# Substitutions in a minibinder against TrkA

The target was the Trk system potassium uptake protein TrkA.

Target sequence: MKFIVFGLGNFGAALSQQLVSLGHEVIGVDLKQELVDKYSSSITHTITLDATHREGMQQLPLHDTDAAIVGIGENEGITIMVTALLKQIGVKRIICRVTSPLQQIVLEAMRIEEFVYPEASSAERLAFKLDLPGVLNSYRFRDDYRLLEVQVPERYVNKTVESIRFAEKYRLVLVTITRDEHGKNIFGSESAVPHAMGPVKPDTVLLPDDTLLIFGTAHDLQSFVD

Starting minibinder: SFKKELLKKVKKLFGILDDDELDEVEEIVEEYDDEFEWMLALLKFFYDQAKKKGDDDKEELKKVALKVVDLVIELRDEQEQ

Modelled complex:
């Protein structure tokens, strides 16, 4: 697929490099020549232009792209203007990085349907990890539902999955368990590699070093972990 | 001049504004040399004005946002000619 990424800051550059590593063609766009030069060897194409001007935008193959991503983070007004120009030009798929509520209102008014929230999403995951003991990672799904990766709480160690009654007692879905598999790496050193168990059997016994992947509301997840 | 065109477009886009509101719009535009900065300040001003009048409906706030964005684009296009 072919993508144009506007803004080669930390988010835009990382996105561009990941898309290239997945086998896609990427044009990375930034006003700053130093950022364009910095990433010119790791992104398919990089170009210095001011995307807030229609004439600059017309240098880009906008009608031959599968999506345009507006990854500008430092200036909300620039994001709004670049997005407005892309809509006026008729780009079919536009994905916008959002950094404030006012910015999102404006983008929604332009009928933008796809948003990314890098800072807010990272902050939410870190706050959840700091608030609850043993949380390793989280993903917000819809409404108040979350997917939570958490170390097995001490009170559930040596219990079977069925005895815990995840669905009936806690209103949770146990997705899988991650357990370390011990062996040697390619250098001959001892290592422990986490391995997902796939579908979990009811008679599976939870071990102290197990990690649970559970799904439920934030309230129900908190009740289980506490 | 630029201020006259700005005020004319503001009146067209937002209907009748009182003199205090027009003075605030002029002050915002004059305070910021960067048009993205005064666009953001105008967005905030009209957003707050809509909320004060009890227009906290999300759809009405979106209409205000579109009007401000259209104003900035129109002024940029005219200045490039």
């Amino acid at each position: 697929m072919k993508f144009i990424v506007f803004g080669l800051g930390n988010f835009g550059a990382a996105l561009s490099q990941q898309l290239v590593s997945l086998g896609h063609e990427v044009i990375g766009v930034d006003l700053k020549q130093e950022l364009v030069d910095k990433y010119s060897s790791s992104i398919t194409h990089t170009i210095t232009l001011d995307a807030t001007h229609r004439e600059g935008m017309q240098q880009l193959p906008l009608h031959d792209t599968d999506a345009a991503i507006v990854g500008i983070g430092e200036n909300e007004g620039i994001t709004i203007m670049v997005t407005a120009l892309l809509k006026q030009i008729g780009v079919k798929r536009i994905i916008c990085r959002v950094t404030s509520p006012l910015q999102q209102i404006v983008l929604e008014a332009m009928r933008i349907e796809e948003f990314v929230y890098p800072e807010a999403s990272s902050a939410e995951r870190l706050a959840f990890k700091l608030d609850l003991p043993g949380v390793l990672n989280s993903y917000r799904f819809r409404d108040d539902y979350r997917l939570l990766e958490v170390q097995v709480p001490e009170r559930y160690v040596n219990k079977t999955v069925e005895s815990i009654r995840f669905a009936e007692k806690y209103r949770l879905v146990l997705v899988t368990i991650t357990r370390d598999e011990h062996g040697k790496n390619i250098f001959g050193s001892e290592s422990a590699v986490p391995h997902a168990m796939g579908p979990v059997k009811p008679d599976t016994v939870l071990l102290p070093d197990d990690t649970l992947l559970i799904f439920g509301t934030a309230h129900d997840l908190q009740s289980f972990v506490d | 001049s630029f201020k006259k065109e700005l005020l004319k477009k503001v009146k067209k886009l937002f209907g009748i504004l009182d003199d205090d509101e027009l003075d605030e719009v002029e002050e915002i535009v004059e305070e910021y040399d960067d048009e993205f900065e005064w666009m953001l300040a105008l967005l905030k001003f009209f957003y707050d004005q809509a909320k004060k009048k009890g227009d906290d409906d999300k759809e009405e706030l979106k209409k205000v946002a579109l009007k401000v964005v259209d104003l900035v684009i129109e002024l940029r296009d005219e200045q490039e000619q």

All structures and binding outcomes described here were computed, and none was measured.

## Round 1: Ile73Lys

Ile73Lys reduced predicted binding. Ile73, on the binder's fourth helix, had rested against the target's Met81, and with lysine there the complex could not be modelled reliably. A charged amine was probably a poor partner for that nonpolar side chain.

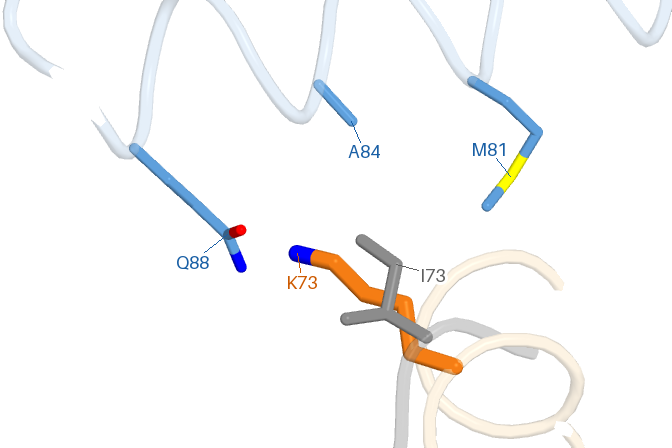
Ile73Lys near target Met81, Ala84 and Gln88, with the old side chain in gray, the new one in orange and target residues in blue. Here and below, any dashes link polar atoms that lie close in one sampled model; the text follows the consensus of the predictions, so the two can differ.

## Round 2: Glu37Phe/Leu66Phe/Val69Thr

Glu37Phe/Leu66Phe/Val69Thr scored below the starting design. Binder Glu37 had no stable partner, but Leu66 had covered target Ala109 and Met110, and Val69 had met Ile80 and Met110. The variant had no dependable placement. Extra bulk at 66 or a hydroxyl at 69 could have disturbed this hydrophobic patch, though the effects were not separable.

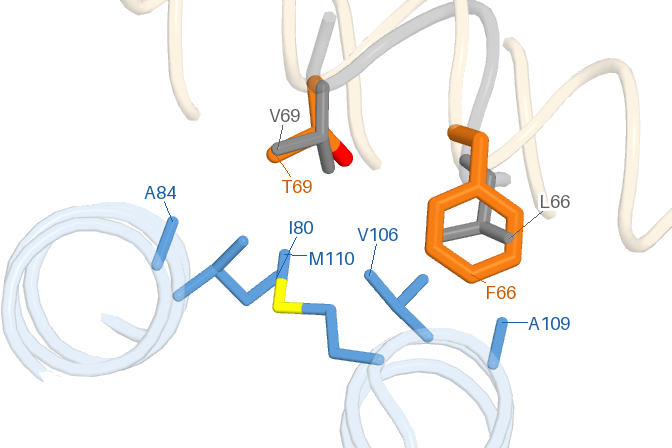
Val69Thr and Leu66Phe with target Ile80, Ala84, Val106, Ala109 and Met110.

## Round 3: Glu80His

With Glu80His, predicted binding was essentially unchanged. The binder's glutamate, near the end of helix 4, had hydrogen-bonded to His53 in a target loop, whereas the histidine lay against that residue. One modest contact apparently replaced another, and Glu80 was kept.

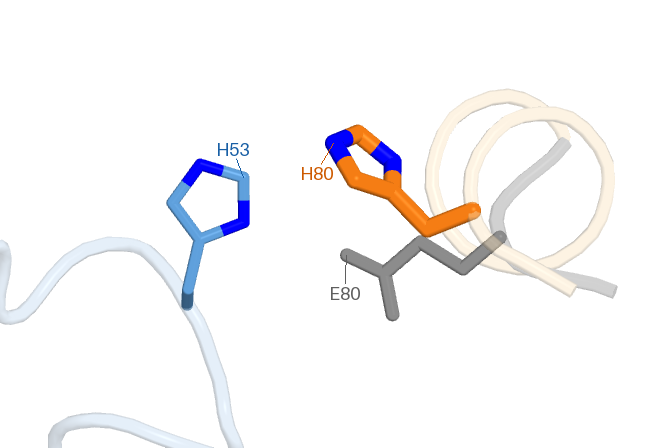
Glu80His beside target His53.

## Round 4: Leu40His/Lys62Arg/Ile73Tyr

Leu40His/Lys62Arg/Ile73Tyr was predicted to be tolerated, without any clear gain. On binder helix 3, His40 traded leucine's packing against target Glu76 and Gly77 for a hydrogen bond to Glu76. Arg62 kept the contact with target Ala109 but not Glu108. Tyr73 stayed on target Met81, hydrogen-bonded to its backbone and reached Leu85, while binder Glu80 lost its bond to His53. Gains and losses may have cancelled, and the starting design stood.

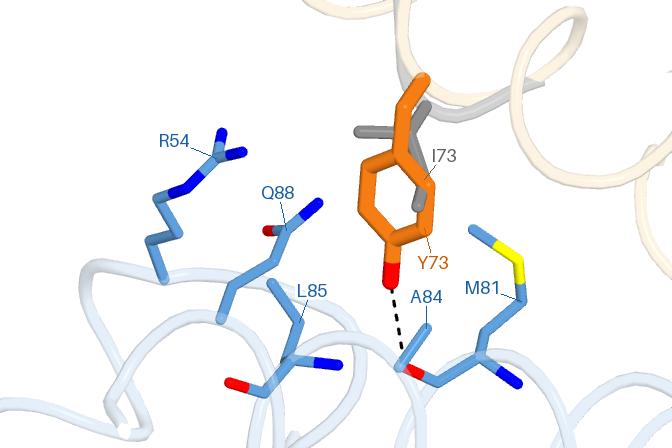
Ile73Tyr with target Arg54, Met81, Ala84, Leu85 and Gln88.

## Round 5: Phe36Tyr

Phe36Tyr scored about level with the starting design and was not retained. On helix 3, the tyrosine preserved phenylalanine's contacts with target Thr52, Gly77, Ile78 and Met81 and added a hydrogen bond to Thr52. Binder Arg76 also settled against target His53. The new bond perhaps only repaid the cost of removing water from the hydroxyl.

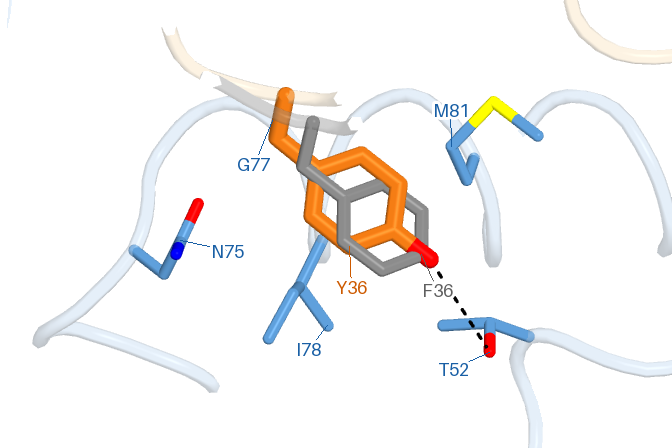
Phe36Tyr among target Thr52, Gly77, Ile78 and Met81.

## Round 6: Met39Gln/Lys62Ile

Predicted binding was reduced by Met39Gln/Lys62Ile. Binder Met39 had lain across target Gly77, Ile80 and Met81, and Lys62 along Glu108 and Ala109. No convincing complex emerged. Either a polar amide on a hydrophobic surface or the loss of a positive charge near Glu108 could have been responsible.

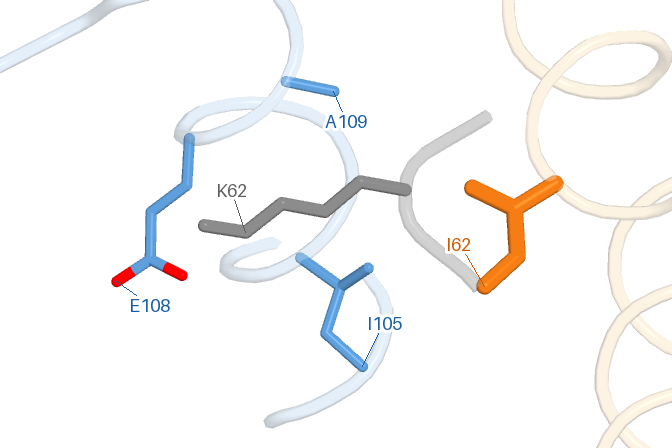
Lys62Ile near target Ile105, Glu108 and Ala109, with the variant superimposed on the earlier design's pose.

## Round 7: Leu40Tyr/Leu43Asp

Leu40Tyr/Leu43Asp was predicted to be damaging. The binder's Leu40 had sat against target Glu76 and Gly77, and Leu43 against Val106. With the variant's position uncertain, no new contacts could be assigned. Burying a carboxylate beside valine seemed the likelier problem, although the tyrosine may have contributed.

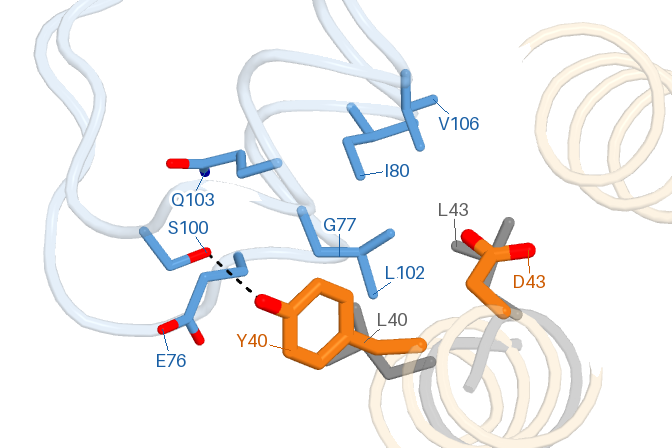
Leu40Tyr and Leu43Asp with target Glu76, Gly77, Leu102 and Val106.

## Round 8: Lys12Glu/Trp38Met

Lys12Glu/Trp38Met improved predicted binding and became the best design so far. Neither binder position, 12 on helix 1 or 38 on helix 3, touched the target consistently before or after. The contacts did not explain the gain, which may have come indirectly through the binder's own fold.

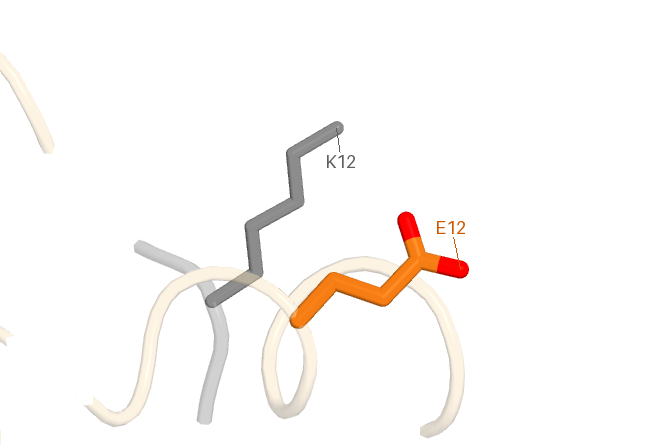
Lys12Glu, with no target residue close enough to be drawn.

## Round 9: Met39Gln

Alone, Met39Gln scored far below the best design so far. Methionine's flexible, nonpolar chain had fitted over target Gly77, Ile80 and Met81, and glutamine left the binder without a reliable pose. Since the side chains are similar in length, polarity was the probable cause, and it could also have accounted for round 6.

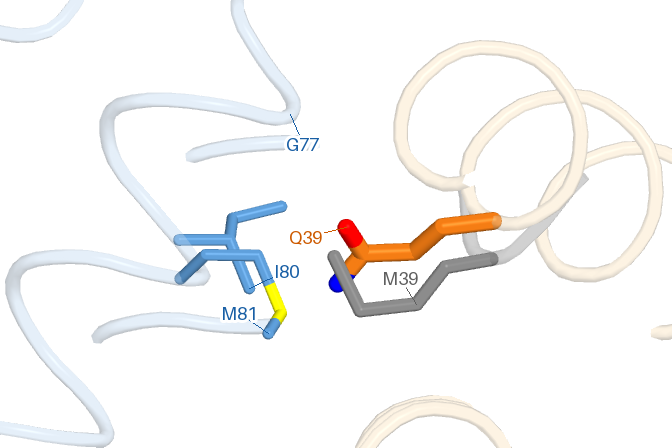
Met39Gln facing target Gly77, Ile80 and Met81.

## Round 10: Arg76Asp

Arg76Asp sharply reduced predicted binding. From helix 4, the binder's arginine had hydrogen-bonded to Thr52 and His53 in the target loop, and the aspartate variant could not be placed with confidence. Aspartate is much shorter, oppositely charged and unable to donate those bonds, so it presumably left this end of the interface unanchored.

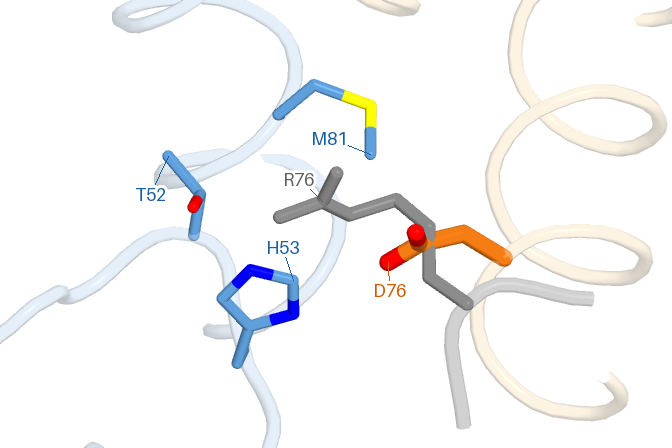
Arg76Asp with target Thr52, His53 and Met81.

## Round 11: Met39Gln/Arg76Tyr/Glu80Arg

Met39Gln/Arg76Tyr/Glu80Arg was predicted to be severely damaging. It removed both the methionine facing target Gly77, Ile80 and Met81 and the arginine bonded to Thr52 and His53. Binder Glu80 had been near target Glu55, so Arg80 might have relieved a repulsion, but no trustworthy complex was obtained. Because Met39Gln alone had caused a large drop, little could be concluded about the other substitutions.

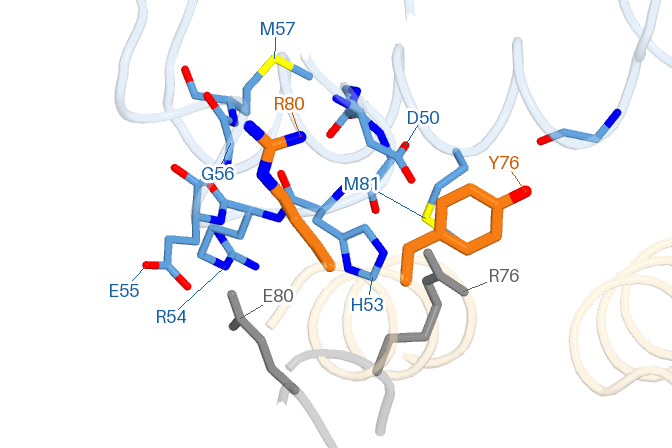
Arg76Tyr and Glu80Arg near target Thr52, His53, Arg54 and Glu55, with the variant superimposed on the earlier design's pose.

## Round 12: Leu40Arg/Lys44Arg

Leu40Arg/Lys44Arg scored below the best design so far. Arg40 kept leucine's contact with target Glu76 and added a salt bridge to it, while binder Glu37 gained a hydrogen bond to target Asn75. However, Arg44 only grazed target Leu102, where lysine had packed, and binder Ile73 lost target Gln88. The new polar contacts apparently did not make up for looser packing.

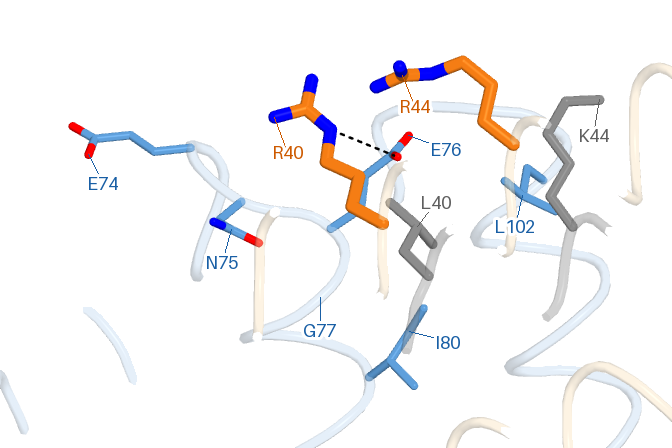
Leu40Arg and Lys44Arg with target Asn75, Glu76, Gly77 and Leu102.

## Round 13: Phe36Tyr/Leu66Phe

Predicted binding was greatly reduced with Phe36Tyr/Leu66Phe. Binder Phe36 had covered target Thr52, Gly77, Ile78 and Met81, and Leu66 had touched Ala109, but the variant found no credible pose. Tyr36 had been tolerated in the starting design, so suspicion fell on Phe66, which round 2 also carried. Its ring may have been too bulky against Ala109.

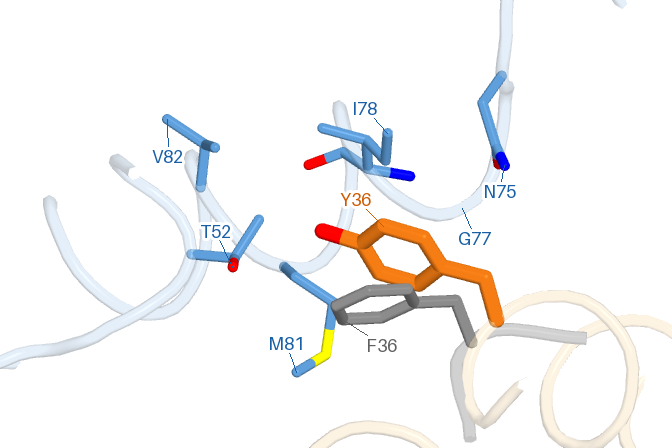
Phe36Tyr with target Thr52, Gly77, Ile78 and Met81.

## Round 14: Leu43Ala/Leu66Met/Ile73Leu

Leu43Ala/Leu66Met/Ile73Leu scored far below the best design so far. Binder Leu43 had met target Val106, Leu66 had met Ala109, and Ile73 had spanned Met81, Ala84, Leu85 and Gln88. Although all the replacements were nonpolar, the complex became uncertain. A cavity at 43 or altered shapes at 66 and 73 might have spoiled the fit.

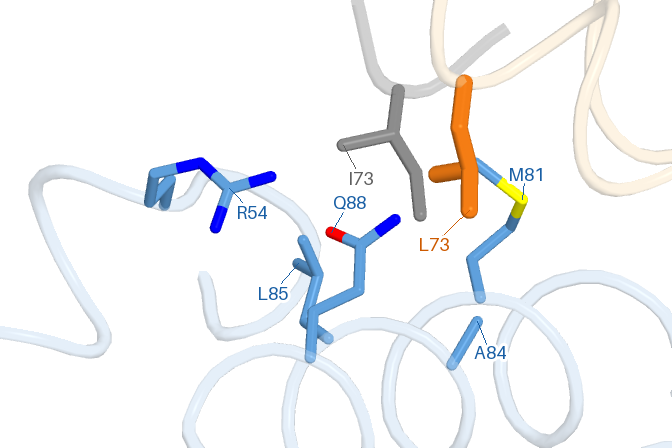
Ile73Leu with target Met81, Ala84, Leu85 and Gln88.

## Round 15: Leu40Gly/Lys44Ile/Leu66Lys

Leu40Gly/Lys44Ile/Leu66Lys was predicted to be highly damaging. Gly40 gave up the contact with target Glu76 and Lys66 scarcely reached Ala109, although Ile44 still leaned on Leu102. Elsewhere, binder Met39 lost target Met81, Ile73 lost Gln88, and Arg76 lost its bond to Thr52. This widespread loosening plausibly followed from removing the leucines, with glycine perhaps also destabilizing helix 3.

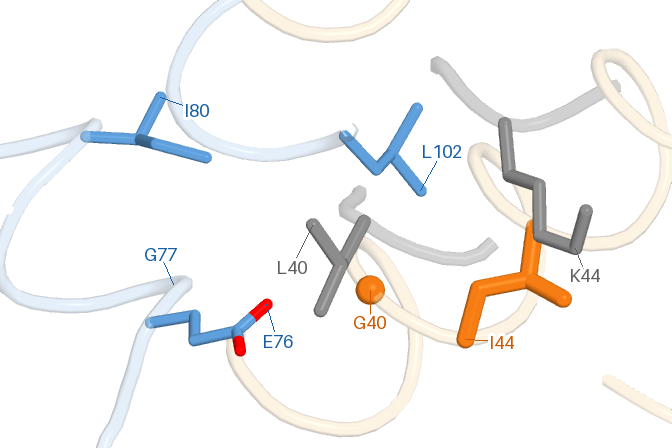
Leu40Gly and Lys44Ile with target Glu76, Gly77, Ile80 and Leu102.

## Round 16: Lys44Arg/Asp70Asn/Ile73Val

Lys44Arg/Asp70Asn/Ile73Val was predicted to be advantageous and became the best design so far. Arg44 retained the packing on target Leu102, and Asn70, like the aspartate, only brushed Gln88. Val73 kept Met81 but relinquished Ala84, Leu85 and Gln88. Binder Leu43 gained target Leu102, while Val69 lost Met110. The helices may have seated differently, but no single substitution could be credited.

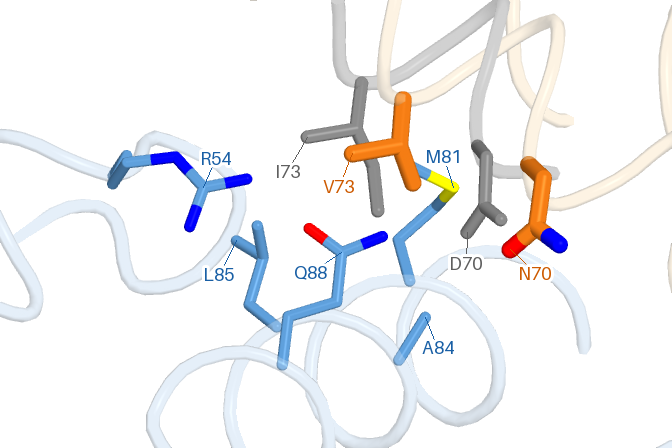
Ile73Val and Asp70Asn with target Met81, Ala84, Leu85 and Gln88.

## Round 17: Phe36Val

Phe36Val scored above the best design so far and was carried forward. Valine let go of target Thr52 but held Gly77, Ile78 and Met81. Elsewhere, binder Arg44 formed a salt bridge with target Glu76, and binder Asp77 came against target Arg54. Whereas tyrosine had brought no benefit here, the smaller side chain may have let the surfaces settle closer together.

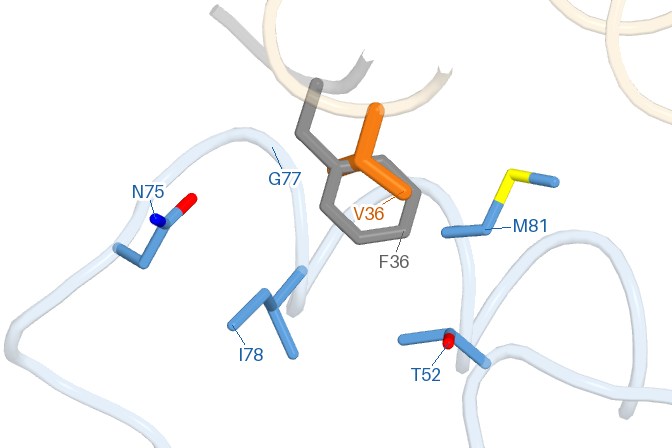
Phe36Val with target Thr52, Gly77, Ile78 and Met81.

## Round 18: Arg44Ser/Val73Ala/Glu80Lys

Arg44Ser/Val73Ala/Glu80Lys reduced predicted binding. Ser44 lost the salt bridge to target Glu76 and most of the contact with Leu102, while Ala73 still touched Met81. Lys80 abandoned both the hydrogen bond and the packing with target His53, and binder Arg76 lost its bond to Thr52. Weaker polar anchoring was a likely cause, though it could not be traced to one substitution.

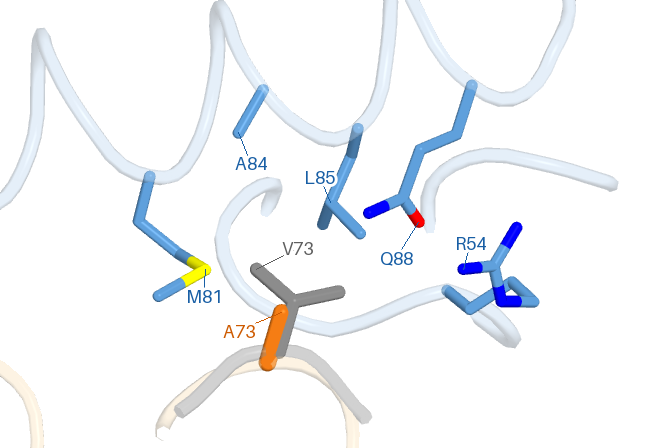
Val73Ala with target Arg54, Met81, Ala84, Leu85 and Gln88.

## The final design: Lys12Glu/Phe36Val/Trp38Met/Lys44Arg/Asp70Asn/Ile73Val

The best design overall came from round 17. Its predicted binding was greatly improved over the start, and its interface was modelled with confidence.

Final minibinder: SFKKELLKKVKELFGILDDDELDEVEEIVEEYDDEVEMMLALLRFFYDQAKKKGDDDKEELKKVALKVVNLVVELRDEQEQ

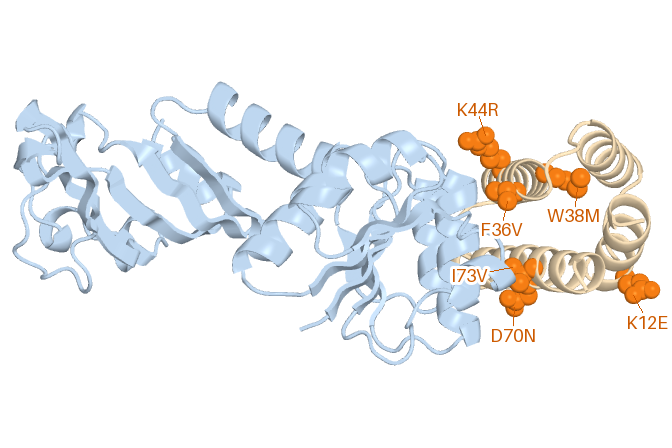
The whole final complex, with the target in pale blue, the binder in pale orange and side chains that differ from the start as orange spheres.

## What the predictions favored against TrkA

The predictions favored a nonpolar face on binder helices 3 and 4. Val36, Met39, Leu40, Val69 and Val73 covered the target helix bearing Gly77, Ile80 and Met81. Leu43, Tyr47, Leu61, Ala65 and Leu66 covered the stretch from target Leu102 to Met110. Single substitutions supported methionine over glutamine at 39, valine over an aromatic ring at 36, and a nonpolar residue over lysine at 73. Keeping leucine at 43 and 66 also looked prudent, although that evidence came only from combinations.

Around this core, the models favored polar side chains matched to the target. Binder Arg76, bonding to the loop at Thr52 and His53, was the best supported. Binder Arg44, Lys62 and Asp77 formed salt bridges with target Glu76, Glu108 and Arg54, respectively, though none was tested alone. Position 80 accepted either glutamate or histidine against target His53.

The changes to avoid, on these predictions, were polar or charged groups within the hydrophobic core, a short acidic residue at 76, and probably an aromatic ring at 66. An added hydrogen bond or salt bridge did not ensure better predicted binding, and preserving the nonpolar fit appeared to matter more.